Mutating a helical minibinder against ribosomal protein bL21

Target, the bacterial large ribosomal subunit protein bL21: MAYAVFKTGGKQYRVQAGDTIDVEKLSADVDSEVSFDEVLLVNDGSSTKVGAPVVDGATVKAKVVDQFRGKKVIAFKFKRRQGYHKTKGSRRHMTKLEITSIG

Starting binder, 82 residues long: SDAEIKKELIALIEIIQALIQILRSRKEIIERQAERASRGGRSREVERLERILEGIEQIIEKLEEVEDKIIDILIEIERRQQ

Co-folded model of the target and the binder:
């Protein structure tokens, strides 16, 4: 099955067409298409192209499915750690994407 | 050789992604179990299941970190071949 690895928001994502992923907030509207050109690796099902650092001419296209606030991203606290507790944390703004094409 | 190393690192990425998929699938099952336990008032069971979920997420995060490093190594090898 063909896949690609692309980078957005400082993170790498391995995707196949049809995948749904959550990324750091993008300013695109729901149902709009976004394209990612920072593609680090493409596998077409039989061979792999690796970027140096990006694969020239490769893109990942996705449809924005949702804009939402995800779960709190905080450091894991140890059991019995005195004085540590979280009463409320902030939720990060996230964008849900459906991958429509790779390559 | 660099070609052999590249091939093995690509295979390792695919193994890591398969493991992440298994862990995410297991996480979903456990999340549903925790929801059922919560509706049944089984608070100790909920706490136990949530601890397991935290452990699974930590493992996934570490695997993603390893994958990122492997991609960086592949890019460096590719630069040497060009």
């Amino acid at each position: 099955m063909a896949y690609a690895v692309f980078k957005t928001g400082g993170k790498q994502y391995r995707v196949q067409a049809g995948d749904t992923i959550d990324v750091e907030k993008l300013s695109a509207d729901v149902d709009s298409e976004v394209s990612f050109d920072e593609v680090l690796l493409v596998n077409d099902g039989s061979s792999t192209k690796v970027g140096a650092p990006v694969v020239d001419g490769a893109t990942v296209k996705a449809k924005v499915v949702d804009q939402f606030r995800g779960k709190k991203v905080i450091a894991f606290k140890f059991k019995r750690r005195q004085g540590y507790h979280k009463t409320k944390g902030s939720r990060r703004h996230m964008t849900k994407l459906e991958i429509t094409s790779i390559g | 050789s660099d070609a052999e190393i590249k091939k093995e690192l690509i295979a390792l990425i695919e193994i890591i992604q398969a493991l992440i998929q298994i862990l995410r699938s297991r996480k979903e099952i456990i999340e549903r179990q925790a929801e059922r336990a919560s509706r049944g008032g089984r608070s100790r069971e909920v706490e136990r299941l949530e601890r397991i979920l935290e452990g699974i997420e930590q493992i996934i995060e570490k695997l993603e970190e390893v994958e990122d490093k492997i991609i960086d190594i592949l890019i460096e090898i590719e630069r040497r071949q060009q």

The site on the target comprised strand residues Y3, V5, Q12, R14, L40, L41, T48 and V50, along with loop residues G51, A52 and P53. The binder's first helix lay against Y3, R14 and T48, while its second crossed Q12 and a largely nonpolar surface extending to the loop. All structures were computed, and every verdict on binding came from a predicted interface rather than a measurement. Each mutant was made from the running best, initially the starting design.

Mutant 1. R51->W replaced an arginine on the binder's second helix that rested against target K79, bringing like charges together. Predicted affinity was essentially unchanged, and the mutation was not kept. The tryptophan found no lasting contact, suggesting that its large ring had little to cover here.

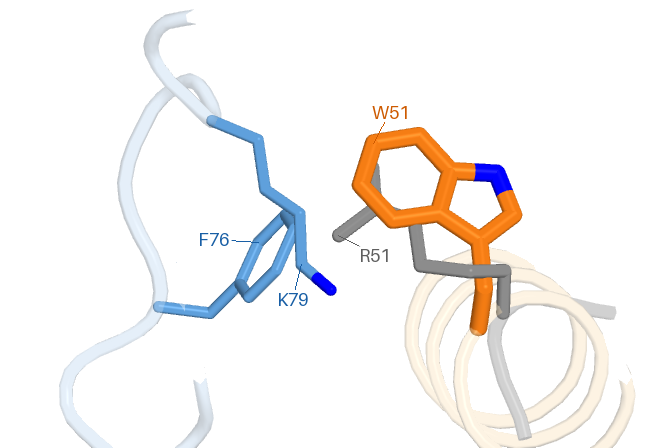
R51->W near target F76 and K79, with the old side chain in gray, the new one in orange and target residues in blue. Throughout, dashed lines are the polar contacts of just the one model drawn; the text goes by what most predictions agree on, which may be fewer bonds.

Mutant 2. R51->E reversed the charge beside target K79. The mutant came out about level in the prediction and was set aside. The glutamate formed no stable pair with the lysine, although binder Q17 gained a hydrogen bond to target R14. Repulsion at position 51 probably mattered little.

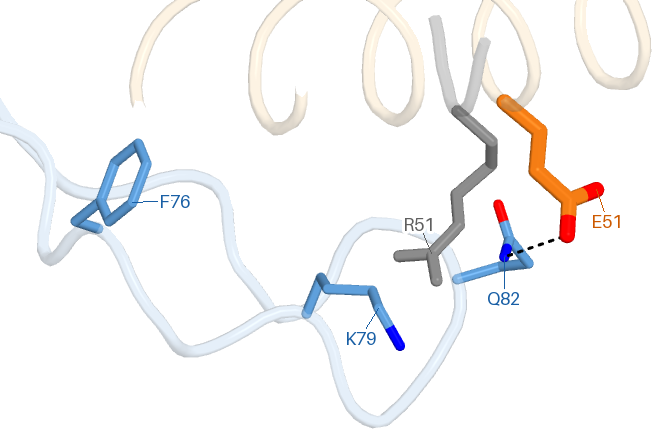
R51->E beside target F76, K79 and Q82.

Mutant 3. I71->L altered a second-helix residue nestled among target V5, Q12 and L40. Predicted affinity was far lower, and the binder could no longer be placed reliably. Leucine matches isoleucine in size but branches farther from the backbone, so this spot may depend on shape as well as hydrophobicity.

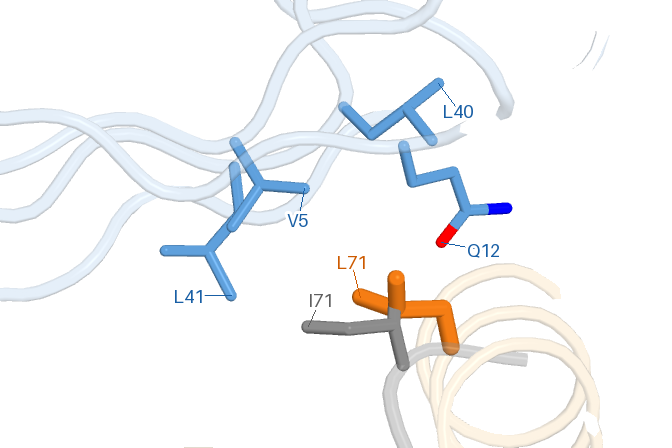
I71->L among target V5, Q12, L40 and L41.

Mutant 4. I71->T changed the same isoleucine, while E78->F replaced a second-helix glutamate lying against target V50 and A52. Together they were predicted to destabilize the complex severely. No dependable binding arrangement emerged, and this mutant alone could not show which mutation was responsible.

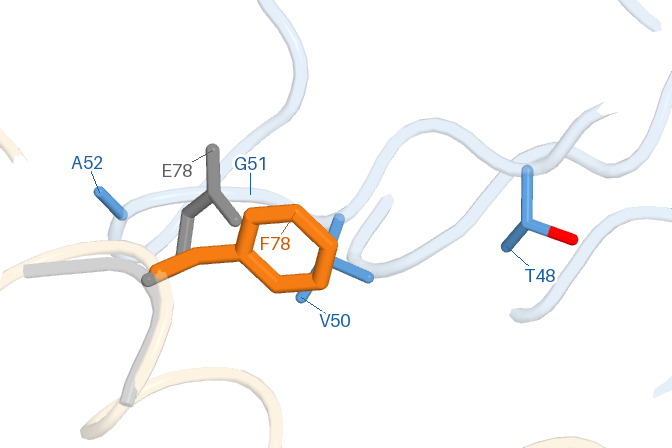
E78->F, laid onto the earlier design's pose, with target T48, V50, G51 and A52.

Mutant 5. I71->T was made alone, at the contact with target V5, Q12 and L40. This was a much poorer predicted binder, with no settled position on the target. Threonine retains isoleucine's early branch but is smaller and carries a hydroxyl, likely a poor match for valine and leucine. This mutation could have accounted for the previous loss by itself.

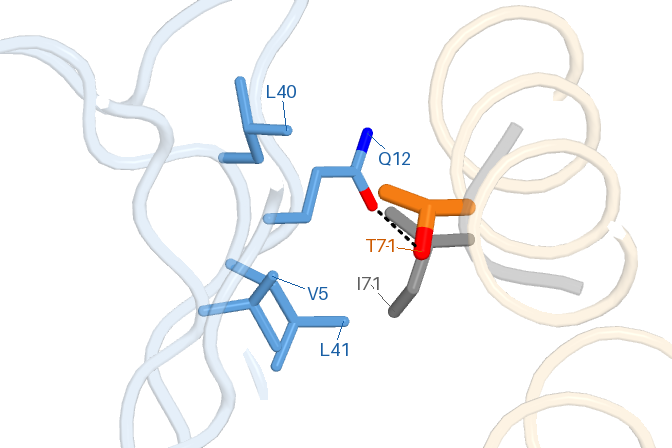
I71->T facing target V5, Q12, L40 and L41.

Mutant 6. I10->Y put an aromatic ring on the first helix, where isoleucine had leaned on target T48. The mutant came out far behind in the prediction. Its contacts were uncertain, but the longer, rigid tyrosine may have been too bulky for the space.

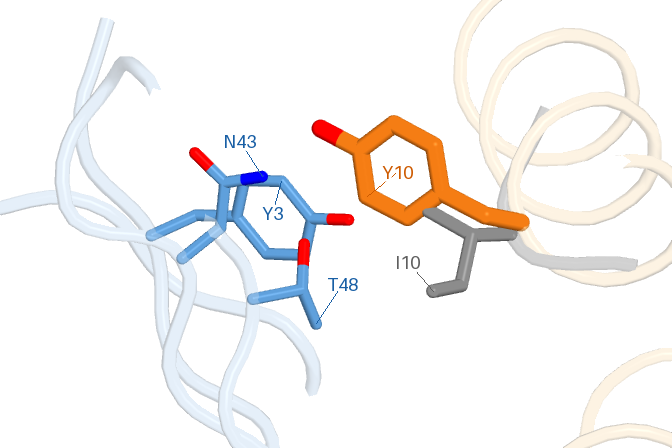
I10->Y, overlaid on the earlier pose, near target Y3, N43 and T48.

Mutant 7. L74->F enlarged a second-helix residue that grazed target L41 and V50, and E78->D shortened the side chain against target V50 and A52. Predicted affinity fell steeply, leaving no trustworthy model of the interface. Crowding at 74 or lost reach at 78 could have contributed, as could aspartate's weaker tendency to form helices.

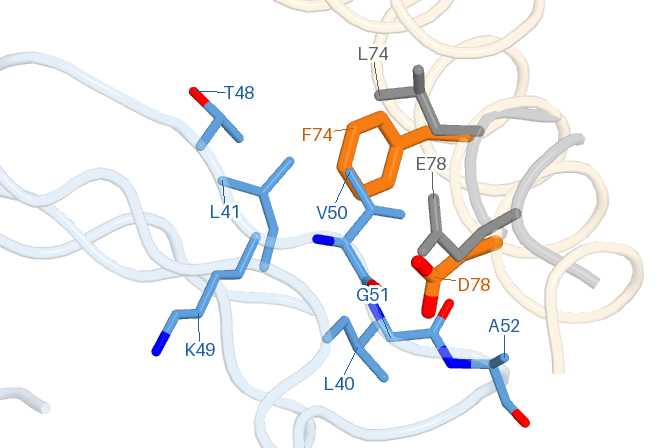
L74->F and E78->D, overlaid on the earlier pose, with target residues including L41, V50 and A52.

Mutant 8. E67->I removed a second-helix carboxylate that just reached target R14. The mutation was predicted to destabilize the complex greatly, and the binder's placement became doubtful. Charges attract over a distance, so the glutamate may have mattered more than its light contact implied.

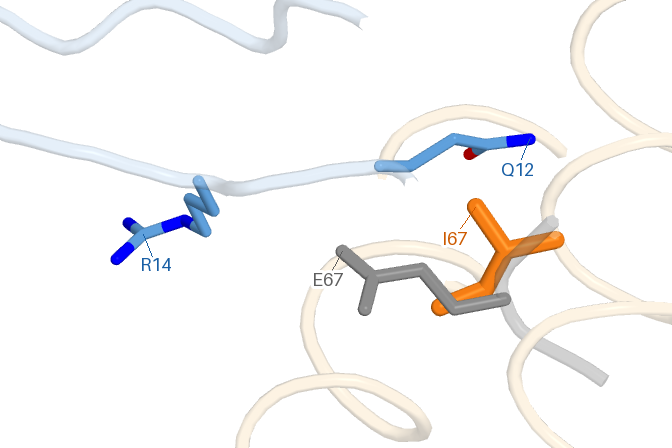
E67->I next to target Q12 and R14.

Mutant 9. I71->T, at the contact with target V5, Q12 and L40, was paired with R79->M, where the second helix met target A52. The pair finished well behind in the prediction, without a reliable docking position. Since threonine alone had a similar effect, little could be learned about the methionine.

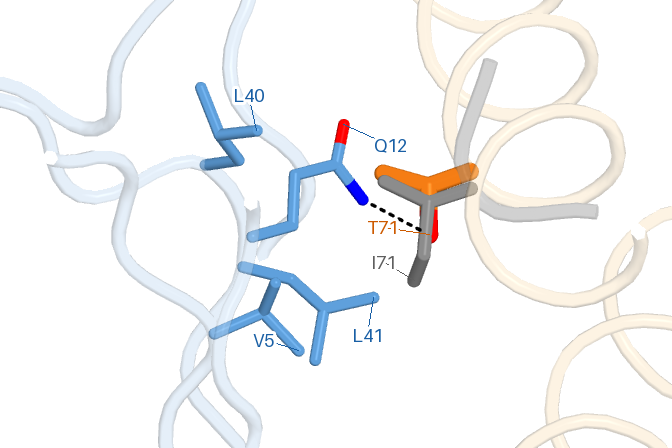
The I71->T mutation of this pair, with target V5, Q12, L40 and L41.

Mutant 10. E31->F changed a first-helix residue that brushed target K71, and L74->W changed the leucine skimming target L41 and V50. The result was a far poorer predicted binder whose interface could not be defined. Tryptophan may have crowded the surface, although losing an acid near the target lysine was another possible cause.

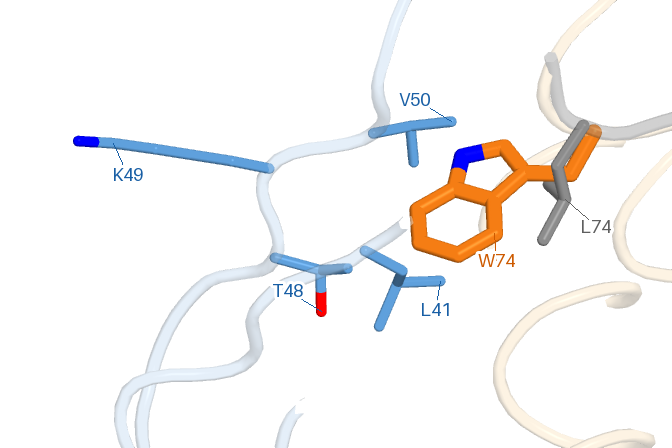
L74->W, laid onto the earlier pose, beside target L41, T48, K49 and V50.

Mutant 11. I71->V trimmed the side chain against target V5, Q12 and L40, while I75->L reshaped its neighbor one helical turn along, which covered target L40, G51 and P53. Predicted affinity was much lower, and no convincing bound structure appeared. Both mutations preserved nonpolar character, which suggested that exact fit mattered at one or both positions.

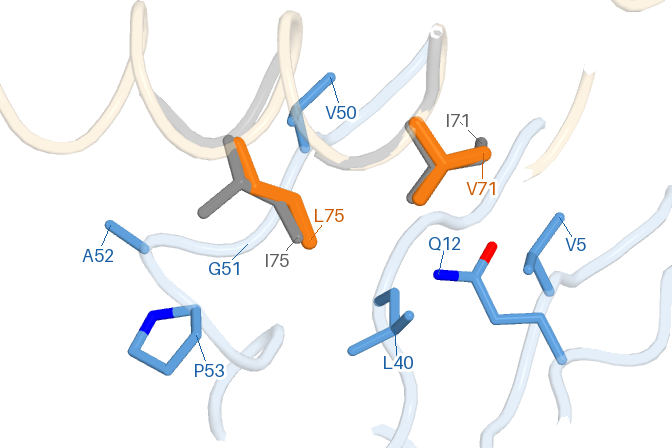
I71->V and I75->L, overlaid on the earlier pose, with target residues including V5, Q12, L40, G51 and P53.

Mutant 12. L74->I moved the branch point of the residue lightly touching target L41 and V50. This mutant fell far behind in the prediction and had no clear placement. Leucine's sparse target contacts did not explain so large a loss; it may have helped hold the binder's own helices together.

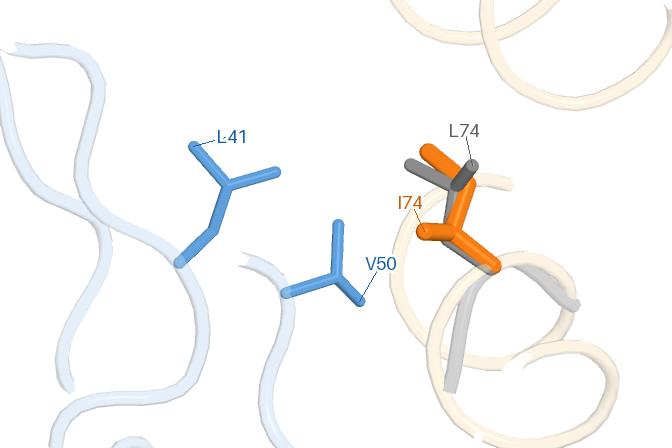
L74->I, laid onto the earlier pose, near target L41 and V50.

Mutant 13. E54->I replaced a second-helix glutamate resting on target F76, alongside I71->T at target V5, Q12 and L40. The combination was predicted to destabilize the complex strongly and gave no reliable contacts. The threonine probably masked any effect of position 54.

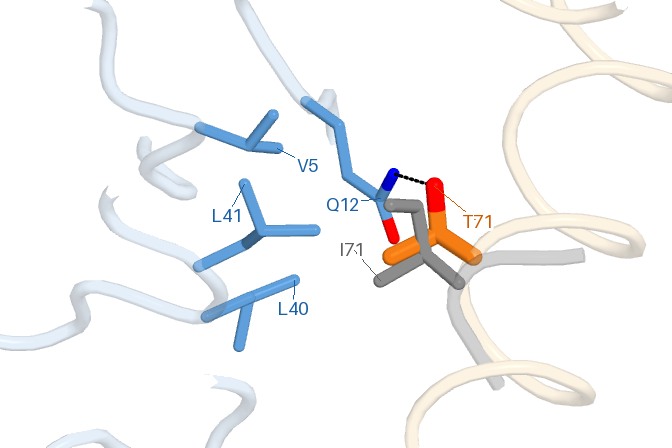
I71->T shown with target V5, Q12, L40 and L41.

Mutant 14. D72->L replaced a second-helix aspartate at the fringe of target Q12, and R79->W replaced the arginine against target A52. Predicted affinity was lower, so the starting design remained the running best. With the binding geometry uncertain, either the loss of a polar neighbor for Q12 or extra bulk at the loop could have been the cause.

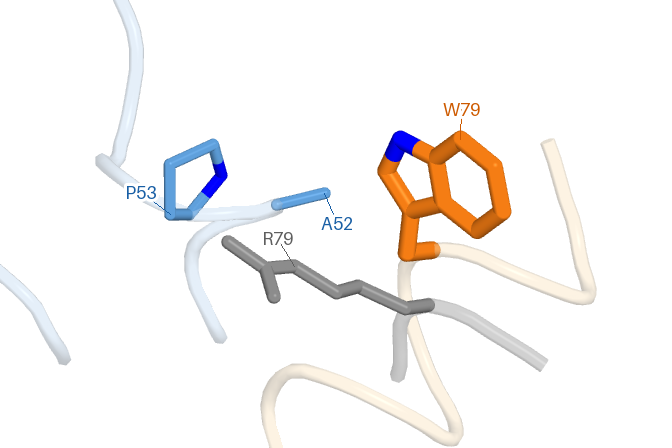
R79->W beside target A52 and P53.

Mutant 15. Q17->W exchanged a first-helix glutamine that lay against target R14. Predicted affinity was higher, and this mutant became the running best. The tryptophan met the same arginine, so the gain probably came from a better version of an existing contact. An indole ring offers a broad, electron-rich face that suits arginine's flat, positively charged end.

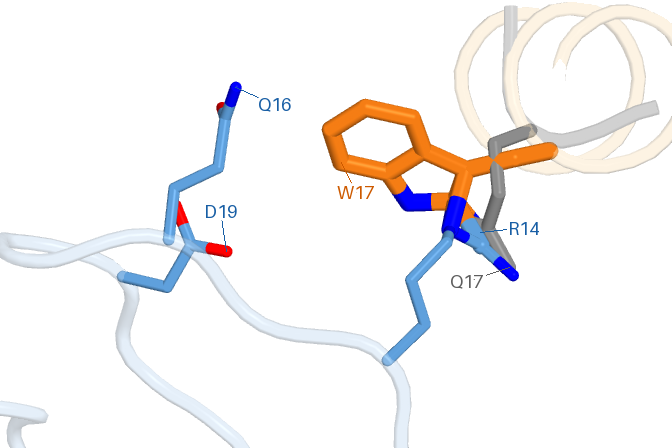
Q17->W with target R14, Q16 and D19.

Mutant 16. E78->F and R79->M, made in the W17 design, replaced the glutamate against target V50 and A52 and the arginine against A52. The pair was predicted to stabilize the complex, and both were carried forward. Binder F78 lay on target V50, and M79 spanned target A52 and P53. The binder also shifted: its E14 formed a salt bridge with target R14, its D72 hydrogen-bonded to target Q12, and its Q82 met target A52. Nonpolar side chains likely suited this patch better than charged ones, though neither mutation was tested alone. Their earlier appearances had both been with I71->T, which could have hidden a benefit.

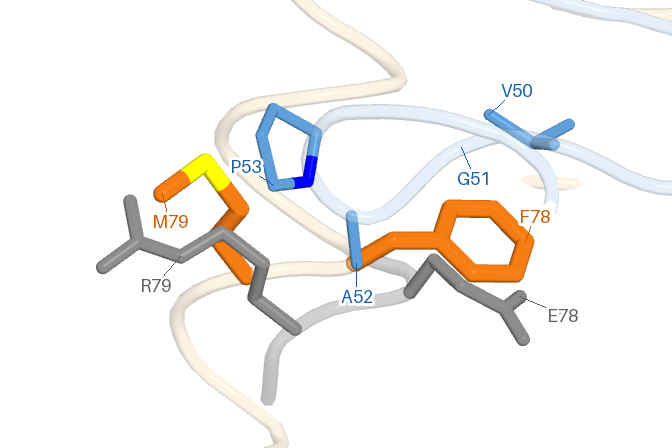
E78->F and R79->M along target V50, G51, A52 and P53.

Mutant 17. D72->Q altered the hydrogen-bond partner of target Q12, and I75->A cut back the side chain covering target L40, G51 and P53. This was a far poorer predicted binder and was dropped. No credible interface remained to inspect, but alanine plausibly left a gap in the nonpolar contact, and the longer glutamine may have missed the hydrogen bond.

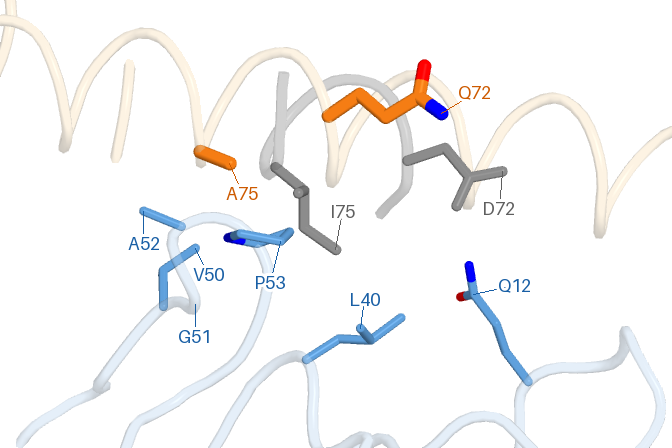
D72->Q and I75->A with target residues including Q12, L40, G51 and P53.

Mutant 18. A18->D changed a first-helix residue with no regular target contact, and D68->A changed a second-helix residue that touched target Q12 and shared a backbone hydrogen bond with it. The mutant came out ahead in the prediction and became the running best. Binder D18 found no steady partner and A68 kept both interactions, so these contacts did not explain the gain. Alanine may have steadied the second helix or avoided burying a charge, but the two mutations were never separated.

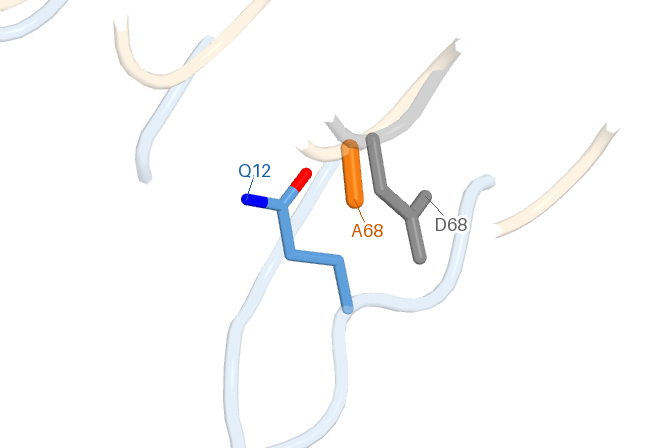
D68->A beside target Q12.

The best design overall was mutant 18, a far better predicted binder than the start. It carried Q17->W, A18->D, D68->A, E78->F and R79->M.

Its sequence: SDAEIKKELIALIEIIWDLIQILRSRKEIIERQAERASRGGRSREVERLERILEGIEQIIEKLEEVEAKIIDILIEIFMRQQ

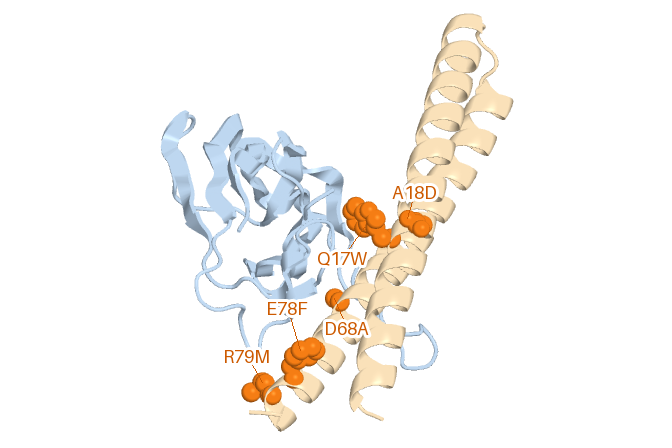
The whole final complex, with the target in pale blue, the binder in pale orange and side chains that differ from the start as orange spheres.

Against this target, the predictions favored a closely fitted nonpolar strip on the binder's second helix: I71 against target V5, Q12 and L40, and I75 against target L40, G51 and P53. Binder F78 and M79, taken together, extended that nonpolar strip over target V50, A52 and P53. On the first helix, I10 remained against target T48.

Around target R14, the favored design offered an aromatic face from W17 and acids at E14 and E67, both forming salt bridges in the final model. Binder E14 also hydrogen-bonded to target Y3. Target Q12 was held by a hydrogen bond from D72 and a backbone hydrogen bond at 68, where alanine sufficed.

The predictions argued against replacing binder I71, even with leucine, and against tyrosine at 10 or isoleucine at 67. Every mutant that altered L74 or I75 also fell far behind, although only L74->I was tested alone. Position 51 made little difference with either replacement. Overall, the predictions favored preserving the shape of the central aliphatic residues and matching the chemistry of the target around them.